Ranked nanobody variants against a bdelloid DUF1349 protein

Target, a DUF1349 domain-containing protein from Bdelloidea (possibly a single domain of it): MCSLTGAERDNGHFYYRSLPGDEKFLVTVNVQGKYNARYDQGGLMLRINEKNWIKCGVEYVDDKVTPLVDGKQFASVVVTVNGWSDWSIVSTDSPDVLKLRVGREKEAIHIEYAEGENGEFKMMRLAYFPVIDEKQSLMVGIMCASPYKDSHGFDVEFEKFNII

Starting nanobody: ELQLVESGGGLVQAGGSLTVSCAASGRTSLILAMAWSRQAPGKERELVAGIFSGGQTNYADTVKGRFTISRDNAKNTLYLQMNSLKPEDTAMYYCAALVLDLEDGGARYEYWGQGTQVTVSG

In silico complex, binder last:
Amino acid sequence: MCSLTGAERDNGHFYYRSLPGDEKFLVTVNVQGKYNARYDQGGLMLRINEKNWIKCGVEYVDDKVTPLVDGKQFASVVVTVNGWSDWSIVSTDSPDVLKLRVGREKEAIHIEYAEGENGEFKMMRLAYFPVIDEKQSLMVGIMCASPYKDSHGFDVEFEKFNII
Amino acid sequence: ELQLVESGGGLVQAGGSLTVSCAASGRTSLILAMAWSRQAPGKERELVAGIFSGGQTNYADTVKGRFTISRDNAKNTLYLQMNSLKPEDTAMYYCAALVLDLEDGGARYEYWGQGTQVTVSG
């Protein structure tokens, strides 16, 4: 469980396992958060280093920069490769739980989500992510963040986190 | 840091066209989304059009079919082509960017330009 409050965590938390950098895997988790401030987020992160990572999950967005979309809870993916980032988002019906399923096949990362406990998985993103050799680690884990300056934090729960 | 500078505003007749530009400089590789917002006198700032770093675009209903947002990544420049302009489009047009902070847990920061005035007469 990742719990965010103003006294505990104002910017983020990452709990992970390390895998060989070239390993195939499938990771799943159910995410349930009490999102309330701009950019509150919870989900999965794949990380080699500060310039090479993927983050996906729920993101709470209500800023005046993000292109117009309905609602405030989004399924969100940020892919950063060699310090260059891109962002994909889709609207959700603000489900009680978002399920995530992320798989790796060589350089391809398949990112899927499902809205609610009984929802069907939908493909959100197929991303290129460089394969590194087996001697370098890939961190695979759960993350949460509440980075907005006026945030009071929020609670998020992760259930059924599993890496195959 | 990221700097945003708008240009291209001016006076234009109703039914006319105008392109505004926003030059971005600094750490542009971390831009997740860019947008044009506008503020008319006495009104709240409203999002007009936006573009995600992956290329997906969205528009306010009031400008769909008339305005086109685009980005030239080689020049780090955001554009808004405005056609079939109406007096109601009169506003200060602001460029904005949502930037990722790699060092602060993936935090997001909003950057805004100073704006460029568009006035539609007639």

The site lies mostly on target strands bearing Tyr39, Trp53, Glu59, Trp87 and Ile89, with loops adding Arg38, Val65, Pro67 and Gly83. Numbering is sequential along each chain, not by an antibody scheme. Every structure, gain and loss described here is computed rather than measured. All mutations are in the nanobody, and each variant is built on and compared with the reference, the best design so far.

1. Q: What does Leu32→Phe + Phe52→Ile + Gly106→Trp do? A: The variant ranks lower. In the reference, Leu32 of CDR1 and Phe52 of CDR2 both lie against target Trp87, while Gly106 of CDR3 grazes target Gln41 and Lys55. The variant cannot be placed reliably on the target, and no single mutation can be blamed.

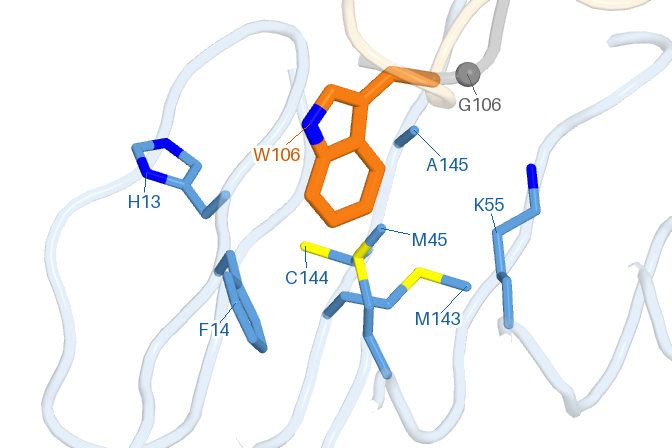
Gly106→Trp, with the old residue gray, the new one orange and target residues, including Phe14, Met45 and Lys55, blue. Here and below, any dashes link polar atoms that lie close in one sampled model; the text goes by what most predictions agree on, which may be fewer bonds.

2. Q: How does Ser29→Leu fare in CDR1? A: It is expected to hurt. Ser29 hydrogen-bonds to the backbone of target Gly83, rests on Trp84 and pairs backbones with Ser85. Leucine's contacts are uncertain, but its side chain cannot make the first of those bonds, a plausible cause.

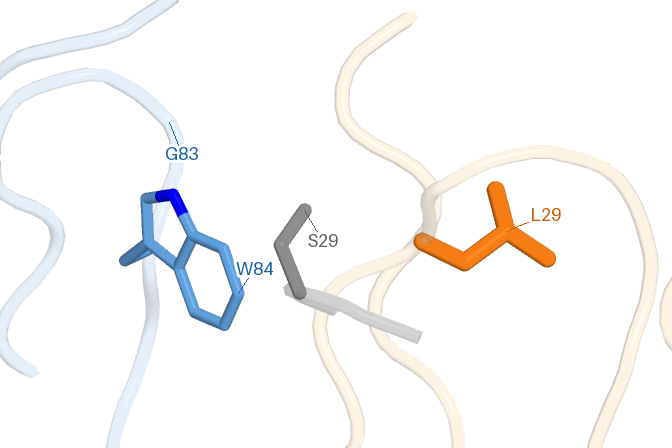
Ser29→Leu overlaid on the reference pose, near target Gly83 and Trp84.

3. Q: What about Leu100→Ala in CDR3? A: It ranks higher and becomes the reference. Leu100 leans on target Trp53, whereas alanine makes no lasting contact. The binder's Leu102 trades packing against Trp53 for a backbone hydrogen bond to it, Gly106 bonds to target Gln41, and Leu32 reaches target Val78. A smaller side chain may let the loop settle better.

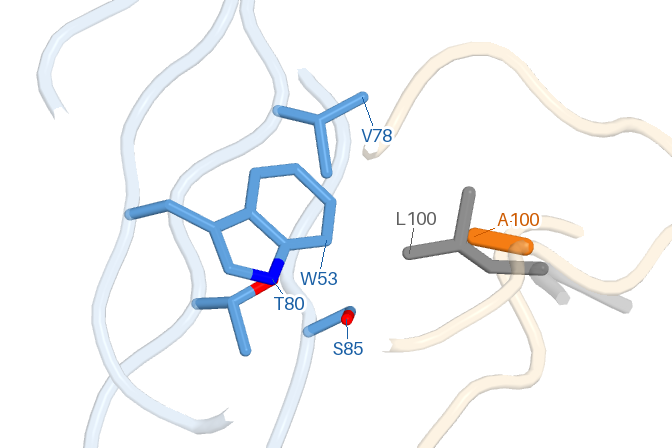
Leu100→Ala beside target Trp53, Val78 and Thr80.

4. Q: What follows from Ser53→Arg + Ala96→Tyr + Ala97→Trp? A: The set is predicted to be strongly deleterious. Ser53 in CDR2 hydrogen-bonds to target Asp86 and the Trp87 backbone, while neither CDR3 alanine steadily touches the target. No dependable pose emerges, so lost bonds and crowding by the larger side chains are only possible explanations.

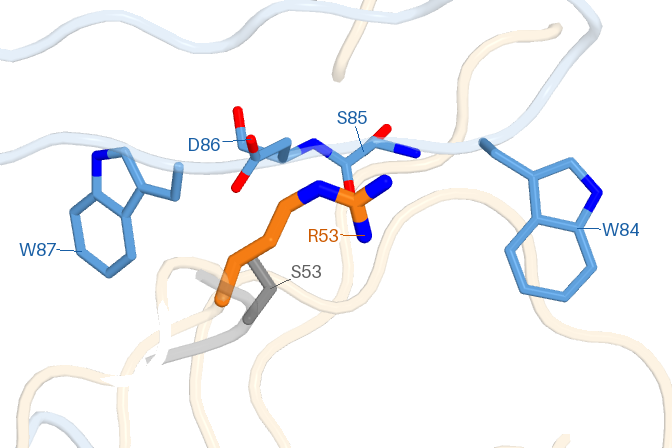
Ser53→Arg overlaid on the reference pose, near target Asp86 and Trp87.

5. Q: How does Arg108→Lys in CDR3 compare? A: It ranks lower. Lysine keeps arginine's salt bridge to target Glu59 and its contact with Tyr39, but touches Trp87 instead of Pro147. The binder's Leu102 also loses its backbone bond to target Trp53. Positive charge alone seems insufficient, and arginine's longer, flat-ended side chain may fit better.

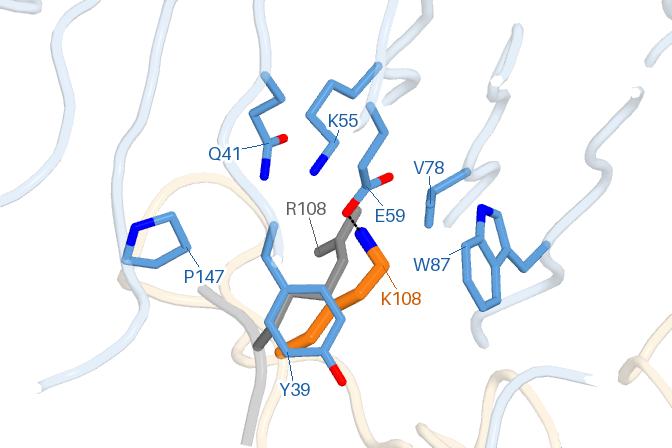
Arg108→Lys among target Tyr39, Glu59, Trp87 and Pro147.

6. Q: What is the effect of Gly106→Leu? A: It is predicted to destabilize the complex. The backbone bond to target Gln41 survives and leucine adds contacts with target Lys55 and Ala145, but the binder's Arg108 leaves target Pro147. Glycine's backbone freedom may matter more to CDR3 here than extra packing.

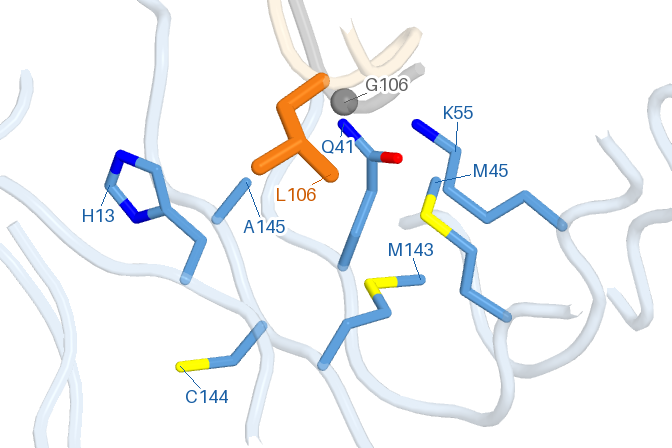
Gly106→Leu near target Gln41, Lys55 and Ala145.

7. Q: What does Phe52→Ile do alone? A: It is predicted to be beneficial and is carried forward. Isoleucine keeps the contacts with target Pro67, Trp87 and Ile89 and gives up Thr66 and Leu68, while the binder's Leu102 gains target Gly83. A compact branched side chain may suit this nonpolar patch. The same mutation was in variant 1, so a group's result can mask a useful member.

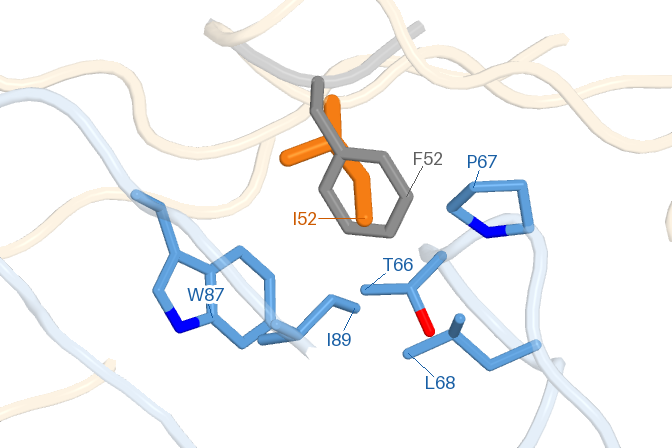
Phe52→Ile beside target Pro67, Trp87 and Ile89.

8. Q: And Ala107→Leu in CDR3? A: This variant ranks lower. Alanine touches target Asn11, whereas leucine meets target Pro147. The binder's Asp104 also loses Asn11, and its Leu102 loses the bond to target Trp53 and the contact with Gly83, suggesting that the added bulk shifts the loop.

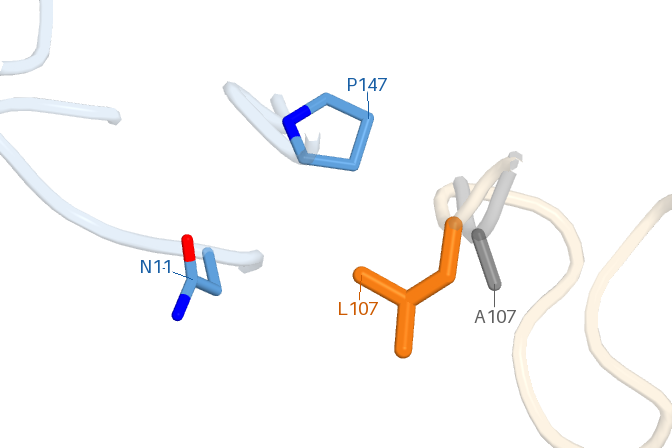
Ala107→Leu with target Asn11 and Pro147.

9. Q: How does Leu32→Met + Thr57→Tyr + Arg108→Tyr fare? A: It ranks far lower. Met32 touches target Val78 and Trp87 as leucine does, and CDR2 position 57 has no steady contact either way. Tyr108 hydrogen-bonds to target Lys55 and Glu59 but cannot form arginine's salt bridge. That loss may outweigh new CDR2 hydrogen bonds, though this variant does not isolate it.

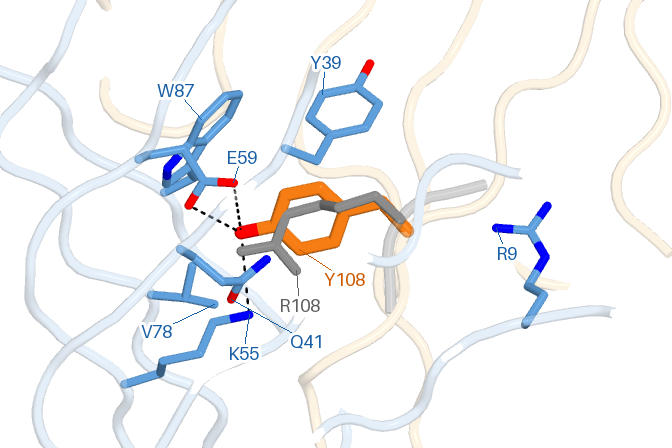
Arg108→Tyr among target Tyr39, Lys55 and Glu59.

10. Q: What happens with Glu110→Arg in CDR3? A: It is predicted to destabilize the complex greatly. Glutamate forms a salt bridge with target Arg38 and a hydrogen bond with Tyr39. Arginine makes neither, lying against target Asp63 and Val65 with its positive charge close to Arg38. Attraction probably turns into repulsion.

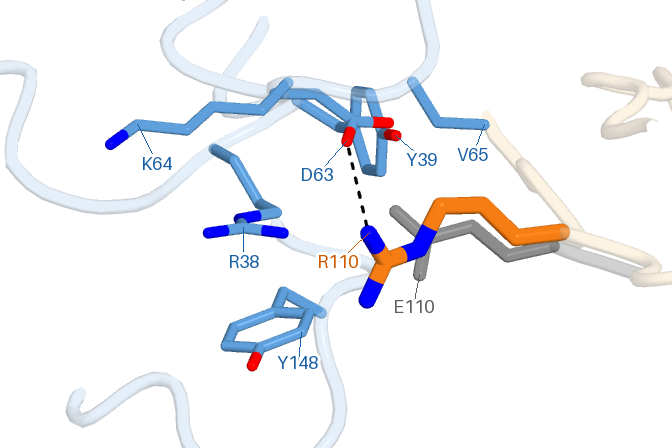
Glu110→Arg near target Arg38, Tyr39, Asp63 and Val65.

11. Q: What does Gly105→Phe do in CDR3? A: It is expected to help, and this variant becomes the reference. Glycine only brushes the surface, while the ring nestles against target Phe14, Met45, Trp53 and Met143. Covering these nonpolar side chains apparently outweighs CDR3's lost contacts with target Arg47 and Asn11.

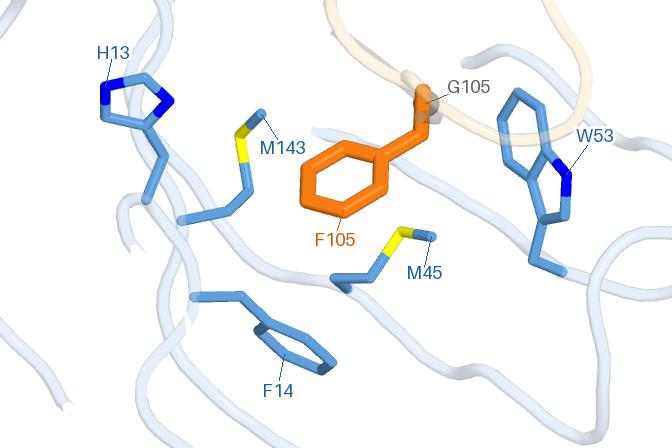
Gly105→Phe among target Phe14, Met45, Trp53 and Met143.

12. Q: What about Ser29→Asn + Ala33→Tyr + Phe105→Gly? A: The variant ranks higher, and all three mutations are kept. Asn29 repeats serine's bonds to target Gly83 and Ser85, Tyr33 in CDR1 meets target Trp87 as alanine does, and Gly105 surrenders the ring's packing. Tyrosine may cover Trp87 more fully, but the contacts do not clearly explain the gain or assign it to one mutation.

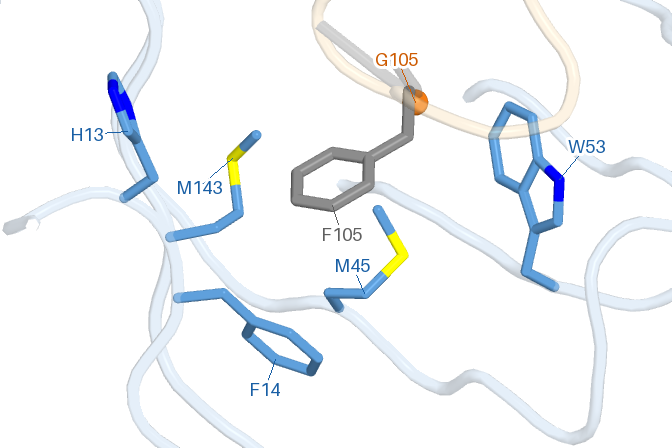
Phe105→Gly beside target Phe14, Met45, Trp53 and Met143.

13. Q: How does Asn29→Ser + Tyr33→Phe + Leu102→Ile compare? A: It ranks far lower. Ser29 keeps the same contacts, and Phe33 holds target Trp87 while adding Val65. Ile102 retains the backbone bond to target Trp53 but loses the one to Arg47, along with packing on Glu50 and Gly83. Branching next to the backbone may disturb CDR3, though the CDR1 mutations could also contribute.

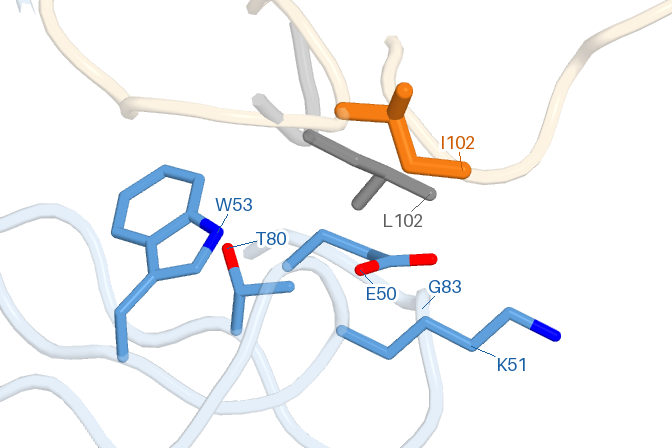
Leu102→Ile near target Glu50, Trp53 and Gly83.

14. Q: What is the effect of Asn29→Met? A: It is predicted to be strongly deleterious. Methionine's side chain cannot replace asparagine's hydrogen bond to the backbone of target Gly83. As with leucine here, the pose is unreliable, so a need for a small polar residue remains an inference.

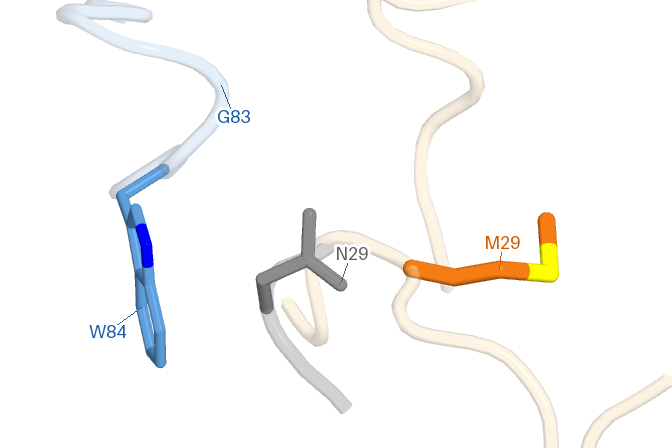
Asn29→Met overlaid on the reference pose, near target Gly83 and Trp84.

15. Q: And Glu110→Ile? A: This mutation is expected to hurt badly. Isoleucine touches target Val65 but forfeits the salt bridge to Arg38 and the hydrogen bond to Tyr39. A new salt bridge from framework Glu44 to target Lys64 does not compensate. Since an uncharged replacement also fares poorly, glutamate's own interactions appear important.

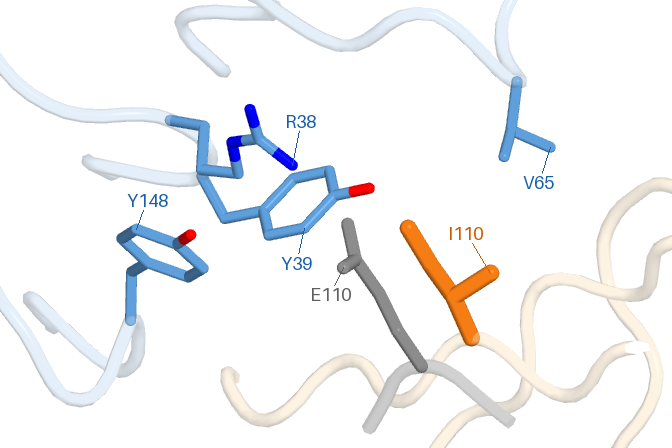
Glu110→Ile beside target Arg38, Tyr39 and Val65.

16. Q: What follows from Leu30→Gly + Val99→Thr + Gly105→Leu? A: The variant ranks far lower. Binder positions 30 and 99 have little or no target contact before or after. Leu105 reaches target Phe14 and Met45, but Leu102 loses its backbone bond to target Trp53. Altered loop shape is possible, but the contacts leave the cause unsettled.

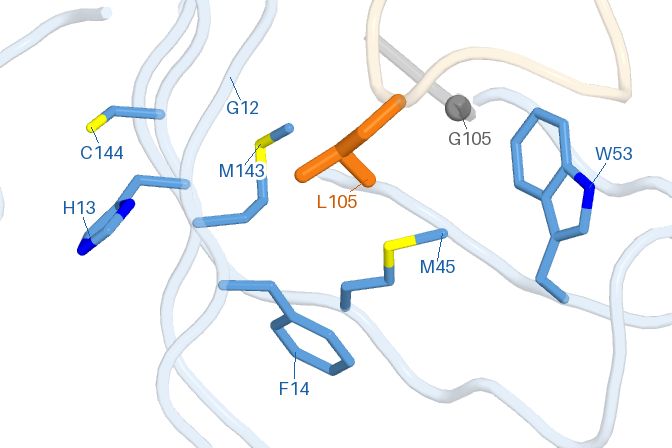
Gly105→Leu near target Phe14, Met45 and Trp53.

Variant 12 is the best overall, ranking far above the start with a confidently predicted interface. Its net mutations are Ser29→Asn + Ala33→Tyr + Phe52→Ile + Leu100→Ala.

Final nanobody: ELQLVESGGGLVQAGGSLTVSCAASGRTNLILYMAWSRQAPGKERELVAGIISGGQTNYADTVKGRFTISRDNAKNTLYLQMNSLKPEDTAMYYCAALVADLEDGGARYEYWGQGTQVTVSG

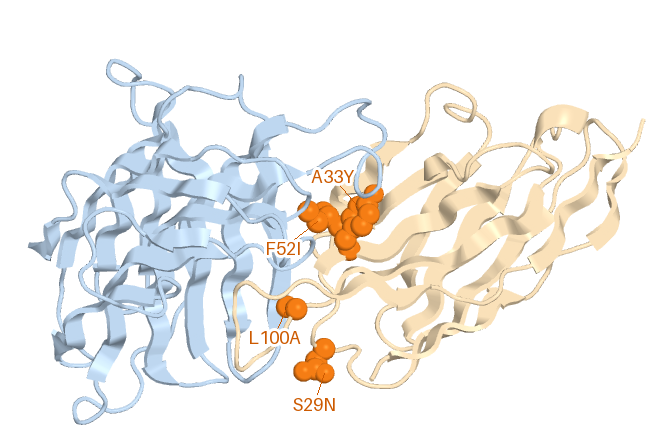
The final complex, with the target pale blue, the binder pale orange and side chains that differ from the start as orange spheres.

Against this target, the predictions favor two charged anchors in CDR3: Arg108 paired with target Glu59, and Glu110 with target Arg38 and Tyr39. They favor a small hydrogen-bonding residue, asparagine or serine, at binder position 29 facing target Gly83. The binder's Leu32, Tyr33, Ile52 and Leu98 surround target Trp87 with nonpolar and aromatic surface, while Ser53 bonds to its backbone. CDR3 does best with alanine at 100 and 107, and with Leu102 and Gly106 supplying backbone hydrogen bonds. Phenylalanine at 105 is predicted to help on its own, although the best design does without it.

The predictions disfavor long nonpolar side chains at 29, replacement of either charged anchor, and added bulk at 106 or 107, even where that bulk makes new contacts.